The target is superoxide dismutase from a Marinimicrobia bacterium.

Target sequence: MKKYLTILIFLFSFNAIYSHCQVPCGIYDDAMRIVILQEDFKTIKKAMKEINSLSTMKDGQSLNQLNRWVTTKDQHSTNIQRVVSDYFMTQRVKEKNSHYIDQLKYLHQILVYAMKSKQSVDEKNVNNGLKYIEDFSKVYFDEHGLEHLRKMSE

Starting minibinder: QRRRRRRRLRRVKRQVLRLARRASRRTGITVRLARRIVRYAEELDTERALRLLYQYRDYIRAVLQ

Predicted structure:
């Protein structure tokens, strides 16, 4: 019983952290969150390719590996949804921001394509998700933040 | 104190690369991103570098669970 409660507290701690860092510190943290979203989508795309390759096979090992790729795809899609909804949409998008509507629109589209990436193995959903992350970044970061994002990502 | 933080930075960089290699074998994440994050951390002061590497390490650890 203590182990279950400890695990639950641990999960809440990771999800509830709100940064009070100065602007340069916050920019690094937010840029890394974007890089992680991009890595999540790229991993989903890899999983889709593996699922499509394995789906024509009937042997037990292939079916086991296919199931692991489906689980991986779902876990990474869920992480995208969690970060977008729990952090960006609820804590970072501010109504008084001059880009408020665009930020909200692009974040919603990222959520939609994360959901569609759970529901299918169509790589176009990943490509669309990545496009909307780029669109969001352009209306969320200033030039300094975009430079940090560029340096961390490929 | 500064020397101790630089040793910690070197240890965390190695840890990130080891974990990324393990995660790459299980999932589609690439060691290339881990290497780029480590290189970028070297352009930052030690406090920011550690913060960046810990953030990425936590992601890799979650992937490995």

Every structure and every effect on binding here is computed by a model, not measured.

We begin with Y54->R, which is predicted to be neutral. Position 54, in the binder's third helix, makes no lasting contact with the target as either tyrosine or arginine. Binder T27 loses touch with target T72, at no apparent cost. The starting sequence remains our working design, the one each variant is built on and compared with.

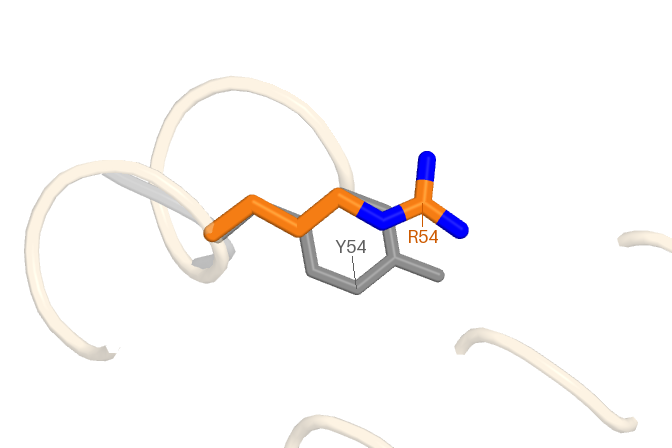
Y54->R, with the old side chain in gray and the new one in orange; target residues, blue in these close-ups, are too distant to appear. Only one of the repeated predictions is pictured each time, with dashes for its possible hydrogen bonds; a bond that most other predictions lack is treated as absent in the text.

Now take Y40->L, E43->D, L44->F and R51->D together. This variant is much less likely to bind, by the model, which cannot place it reliably. In the working design, binder Y40, in the second helix, hydrogen-bonds to target H148 and lies against K151 and M152. Binder E43 pairs with target K151, binder L44 touches target Y28, and binder R51 forms a salt bridge with target D29. Leucine cannot make the hydrogen bond, and aspartate at 51 would face a like charge, but we cannot separate these effects.

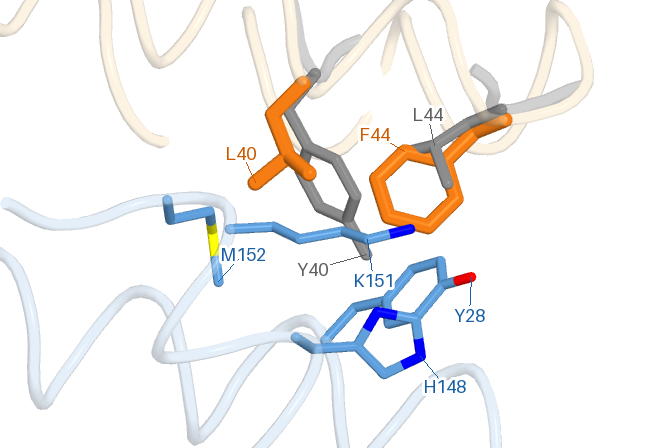
Y40->L and L44->F, overlaid on the earlier pose, with target Y28, H148, K151 and M152.

Combining G28->D, T30->R, R48->I and D58->W is expected to reduce affinity sharply. In the binder's first loop, D28 gains a salt bridge to target K46, while position 30 loses its backbone hydrogen bond to target E39. Binder I48 touches target Y28 as the arginine did, and position 58 stays off the interface. Binder Q55 also loses its hydrogen bond to the backbone of target D29. So a new charge pair is no guarantee of a better design.

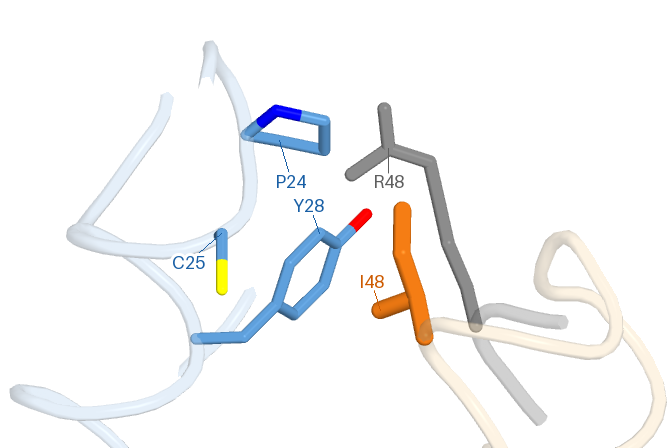
R48->I with target P24, C25 and Y28.

The pair I29->A and I37->F is computed to be unfavorable. The small alanine in the loop keeps target E39 but loses T43. In the second helix, phenylalanine keeps target M32 but trades M152 for V35. The binder shifts, and its R32 gains a salt bridge to target E39 as its T30 loses the backbone bond there. The ring may be too bulky to fit between the methionines, though the alanine could also be responsible.

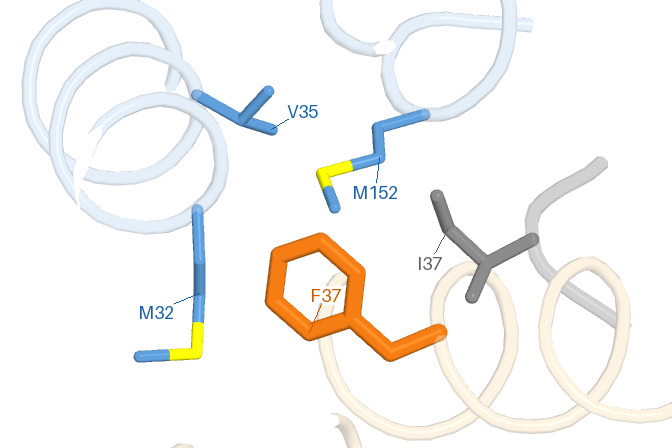
I37->F with target M32, V35 and M152.

Next comes R36->W, predicted to be strongly deleterious. Binder R36, in the second helix, lies along the end of the target chain, against M152, S153 and E154. With tryptophan there, the model finds no dependable arrangement. This mutation stands alone, so we can pin the loss on it. That acidic chain end probably suits a flexible, positive side chain better than a rigid ring.

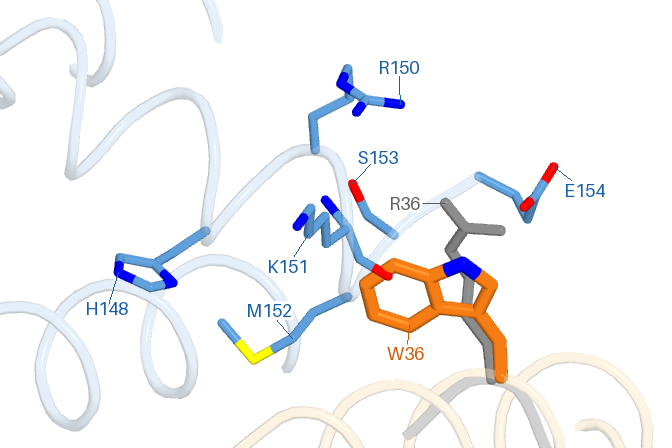
R36->W, overlaid on the earlier pose, with target H148 and R150 through E154.

With G28->S, R32->M, L33->D and Q55->L, binding becomes far less likely, by the model, and the placement is uncertain. Binder G28 only grazed the target, and binder R32 had no regular partner. Binder L33, however, rested on target V35 and E39, an uninviting place for an aspartate. Leucine at 55 also lacks the amide that bonded to the backbone of target D29. Any of these mutations could contribute.

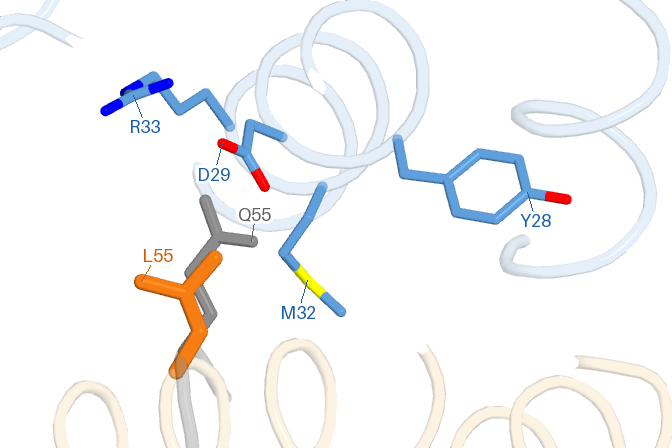
Q55->L, overlaid on the earlier pose, with target Y28, D29, M32 and R33.

What about G28->Y alone? It is expected to reduce affinity. The glycine sat lightly near target E39, T43, K46 and W69. The tyrosine instead reaches target H76 and N79, hydrogen-bonding to N79, and the binder moves. Binder R32 and R36 now pair with target E39, while binder T27 and T30 lose their contacts. We can infer that the loop's original seat has little room for a large ring.

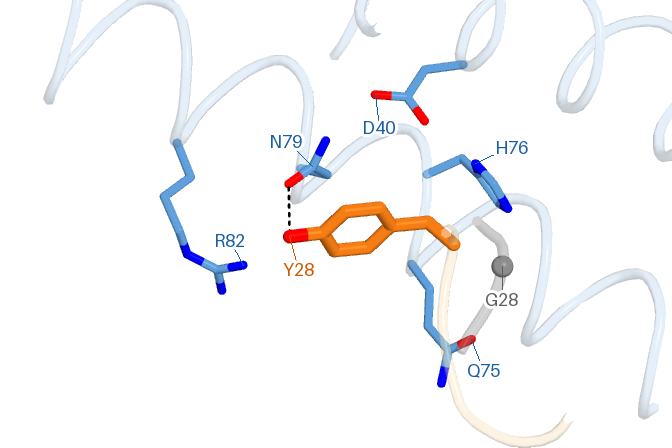
G28->Y, with the old binder overlaid on the new pose, near target D40, Q75, H76, N79 and R82.

The variant carrying T30->A, I37->V, Y40->D and R51->Y is computed to be highly unfavorable, and its position on the target is unresolved. Valine offers target M32 and M152 less surface than isoleucine did, aspartate removes the ring beside target H148, and tyrosine cannot form a salt bridge with target D29. Binder T30 bonded through its backbone, which alanine could in principle still do.

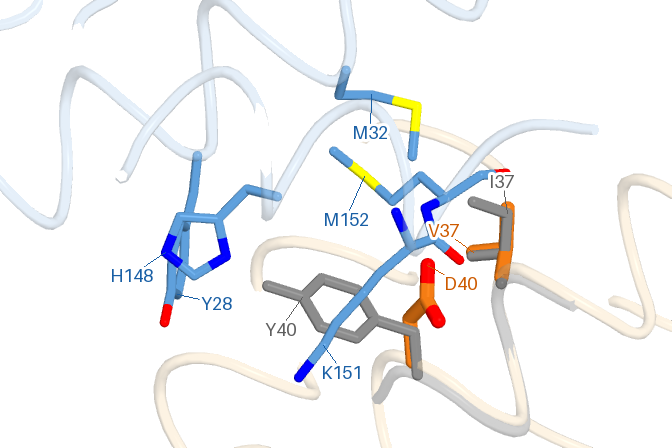
Y40->D and I37->V, overlaid on the earlier pose, with target Y28, M32, H148, K151 and M152.

Two mutations in the third helix, R48->Q and R51->M, are predicted to be very deleterious. The model no longer settles on a binding mode. Binder R48 lay against target Y28, and binder R51 touched target C25 and paired with D29. Both replacements are fairly long but uncharged, which suggests that length cannot stand in for positive charge in at least one of these places.

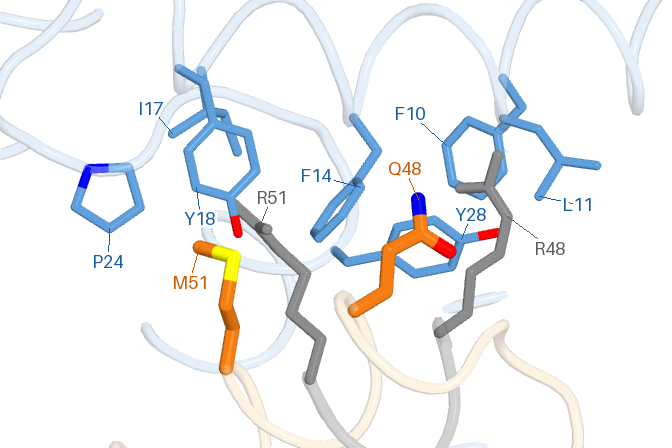
R51->M and R48->Q with target F10, L11, F14, I17, Y18, P24 and Y28.

Now we try L33->M, I37->M, R48->A and L52->A. The expected affinity falls steeply, and no trustworthy complex emerges. The methionines keep positions 33 and 37 hydrophobic, but the alanines remove most of the side chains that covered target Y28 and M32. Lost cover over that patch is a plausible explanation, although no mutation is tested alone.

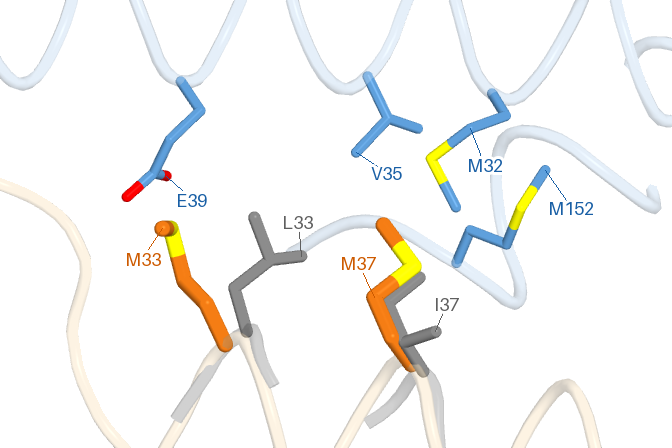
I37->M and L33->M, overlaid on the earlier pose, with target M32, V35, E39 and M152.

Together, Y40->K, R48->L, Q55->H and Y56->L make the binder much less likely to bind, by the model. Its placement is again unreliable, so we reason from the old contacts. Lysine at 40 would put a positive charge beside target K151. The other mutations alter side chains that met target Y28, D29 and M32, including the ring of binder Y56, which rested on that methionine.

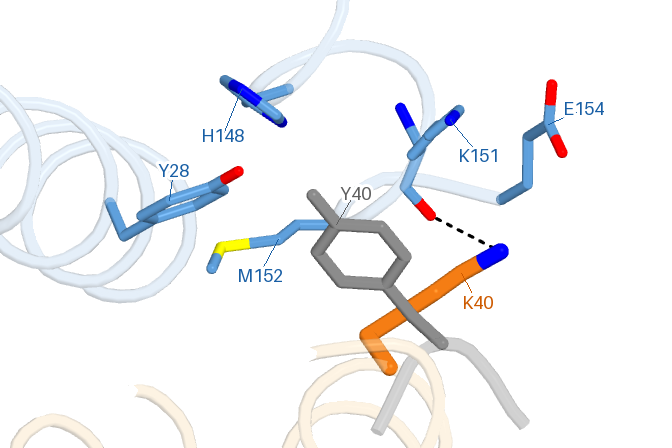
Y40->K with target Y28, H148, K151, M152 and E154.

Pairing R36->W with Q55->Y is computed to be strongly unfavorable, with no well-defined complex. The tryptophan again replaces the arginine at the target's chain end, which was enough on its own to cause a large predicted loss. The tyrosine, facing target D29 and M32, does not rescue it, and we learn little more about position 55.

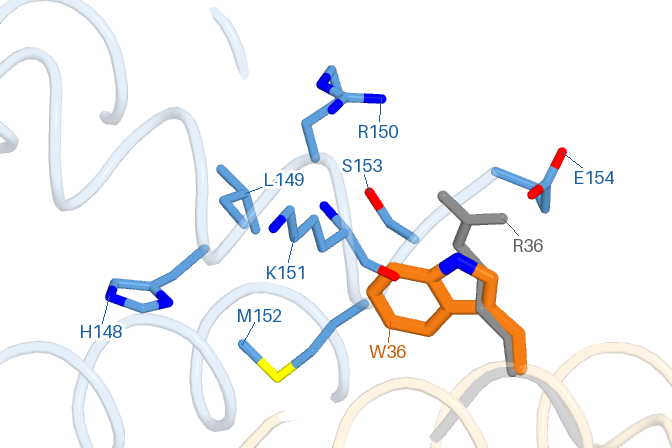
R36->W, overlaid on the earlier pose, with target H148 through E154.

Next, I37->L with Q55->M is predicted to be beneficial. Leucine keeps the isoleucine's contacts with target M32 and M152. Methionine gives up the hydrogen bond to the backbone of target D29, but still touches D29 and M32 and now reaches target R33. Binder T27 again leaves target T72. A flexible, nonpolar chain may fit this surface more closely, though the leucine's shape could matter as much. We carry both mutations forward as the working design.

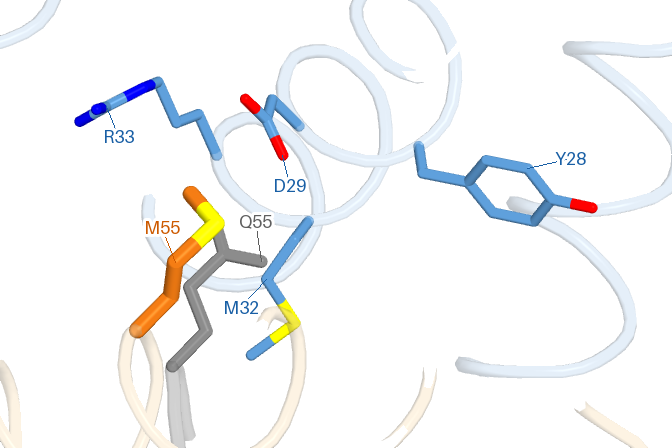
Q55->M with target Y28, D29, M32 and R33.

On that background, T30->K and Y40->E are expected to reduce affinity greatly, and the model cannot dock the variant convincingly. Binder T30 by now only brushes target E39, whereas binder Y40 still hydrogen-bonds to target H148 and lies against K151 and M152. Losing the ring is the likelier cause, even though a glutamate might have paired with that lysine.

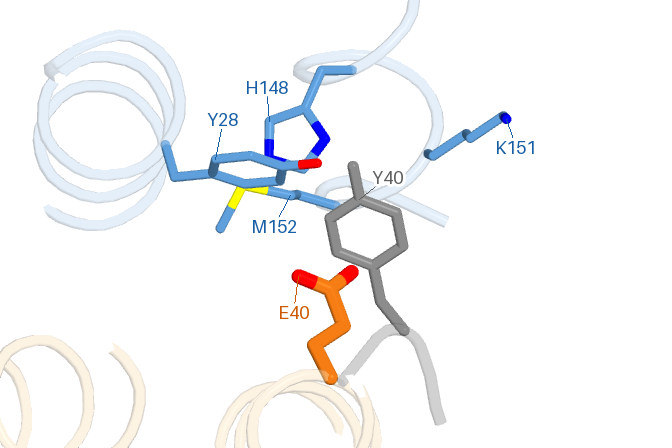
Y40->E with target Y28, H148, K151 and M152.

For G28->I with M55->R, the prediction is severely deleterious, and the binder has no clear resting place. Isoleucine adds branched bulk where the loop skims target T43, K46 and W69. Arginine at 55 could pair with target D29, but it would also bring charge up against target M32 and R33. Either mutation might explain the loss.

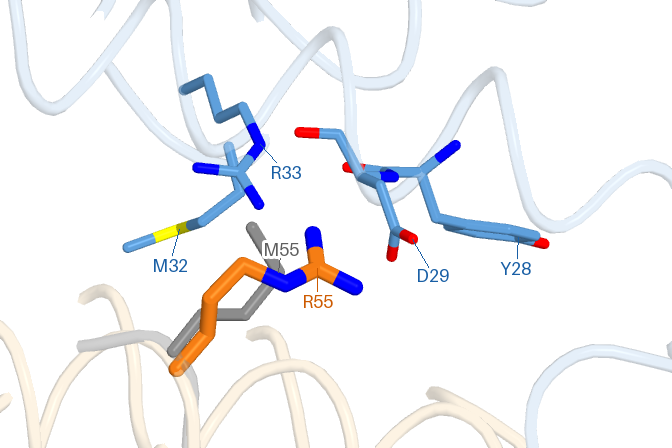
M55->R, overlaid on the earlier pose, with target Y28, D29, M32 and R33.

The third-helix pair E47->Q and R51->L is far less likely to bind, by the model. Position 47 has no regular target contact before or after. Leucine at 51 still touches target D29, but the salt bridge is gone. The binder shifts, and its R36 loses a hydrogen bond to the backbone of target S153. This points to the charge on binder R51 as an anchor, although the mutation is not isolated.

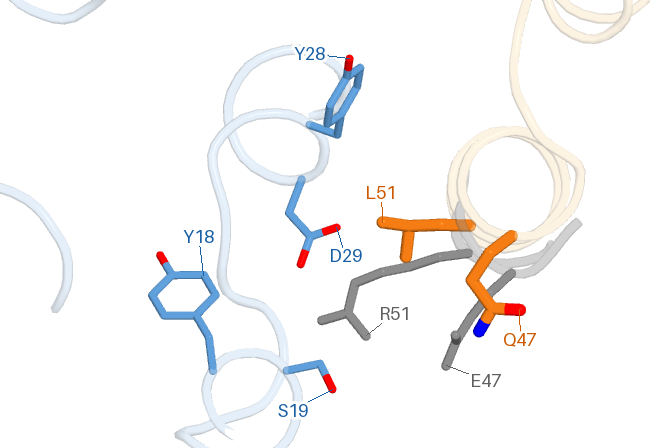
R51->L and E47->Q with target Y18, S19, Y28 and D29.

Y40->E combined with V63->I is computed to be very unfavorable. Isoleucine touches target H76 just as valine did. The glutamate, though, only skims target Y28 and H148, losing the tyrosine's hydrogen bond and its contacts with target K151 and M152. Binder L37 also loses target M152. The ring at 40 appears to hold this side of the interface together.

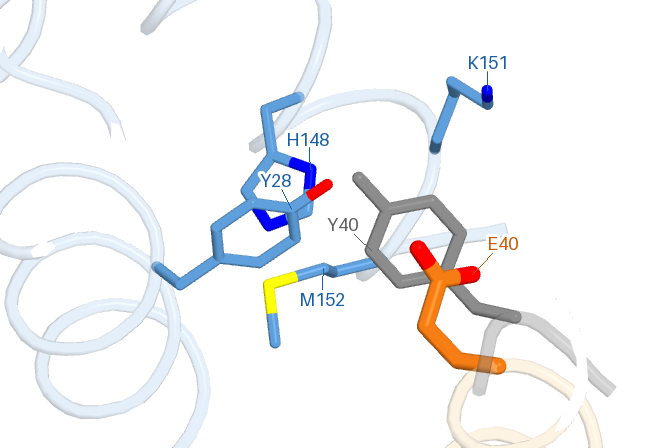
Y40->E with target Y28, H148, K151 and M152.

Now consider R25->P, which is expected to enhance affinity. The arginine, just past the binder's first helix, had no lasting target contact. With proline there, the backbones of binder S24, P25 and T27 hydrogen-bond to target K46, and binder T27 settles against target T43. In exchange, binder I29 and Y59 lose target H76, and binder L33 loses target V35. Proline probably steadies the loop with its backbone oxygens facing the lysine, and removing a nearby positive charge may help. P25 joins the working design.

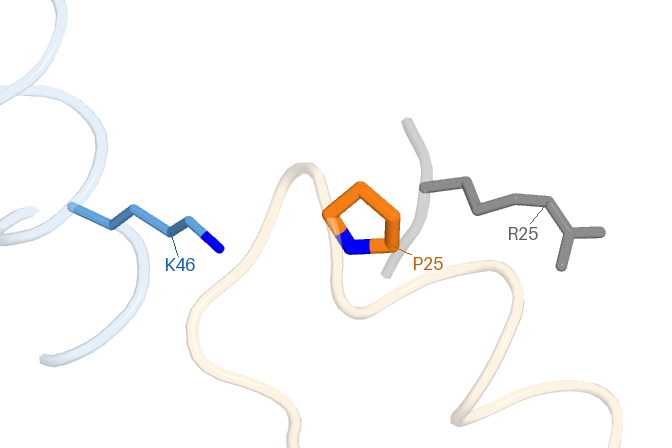
R25->P with target K46.

From there, R8->E, G28->A, T46->V and Y59->R make the binder more likely to bind, by the model. Binder positions 8 and 46 stay off the interface. Alanine at 28 keeps the backbone hydrogen bond that the glycine now makes to target T43, and nestles against K42 and T43. In the third helix, arginine at 59 keeps the tyrosine's contact with target I36 and replaces its hydrogen bond to D40 with salt bridges to E39 and D40. Binder L33 lets go of target E39. The new charge pairing is an attractive explanation, but the credit belongs to the group, and all four are kept.

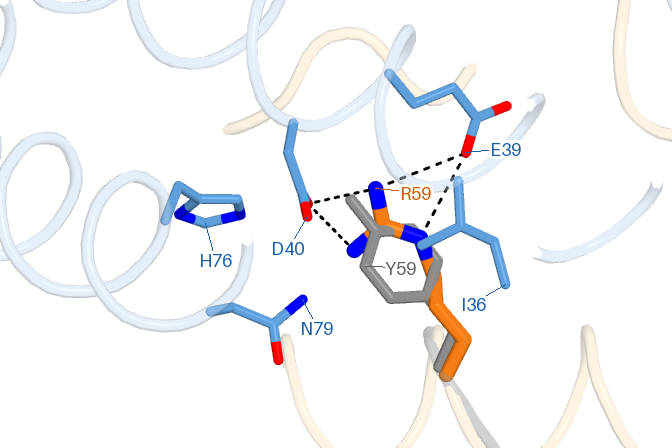
Y59->R with target I36, E39, D40, H76 and N79.

That gives us the best design of the run, carrying R8->E, R25->P, G28->A, I37->L, T46->V, Q55->M and Y59->R. It is much more likely to bind than the starting design, by the model, and its interface is predicted with confidence.

Final sequence: QRRRRRRELRRVKRQVLRLARRASPRTAITVRLARRLVRYAEELDVERALRLLYMYRDRIRAVLQ

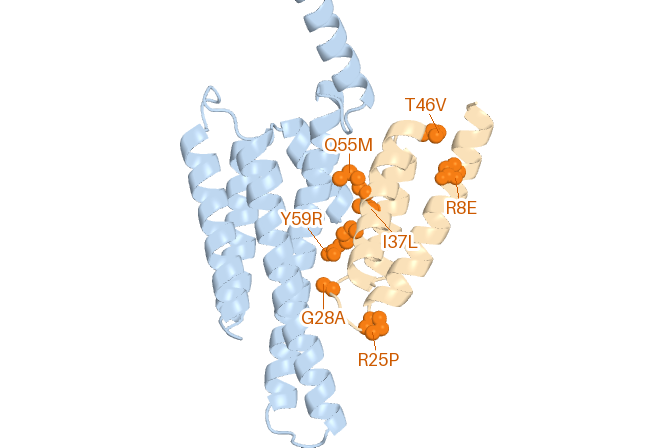
The whole final complex, with the target in pale blue, the binder in pale orange and the side chains that differ from the start as orange spheres.

So what does this target want from a binder? The predictions favor a hydrophobic center over target Y28, M32 and M152, supplied by binder L37, L44, L52, M55 and Y56, with the long side chain of binder R48 also covering target Y28. Beside it, they favor tyrosine at binder position 40, which both hydrogen-bonds to target H148 and lies against K151 and M152.

Around that center, they favor arginines: binder R51 for target D29, binder R59 for target E39 and D40, and binder R36 for the backbone of target S153 and E154. In the loop, they favor proline at 25 and a small residue such as alanine at 28, letting the binder's backbone bond to target K46 and T43.

The predictions argue most directly against tryptophan at binder position 36 and tyrosine at 28, each tested alone. Every variant that replaces binder Y40 or R51 also fares far worse in the model, as does the one that trims binder R48 and L52 to alanine, though other mutations always come along. Those side chains are the safer ones to keep.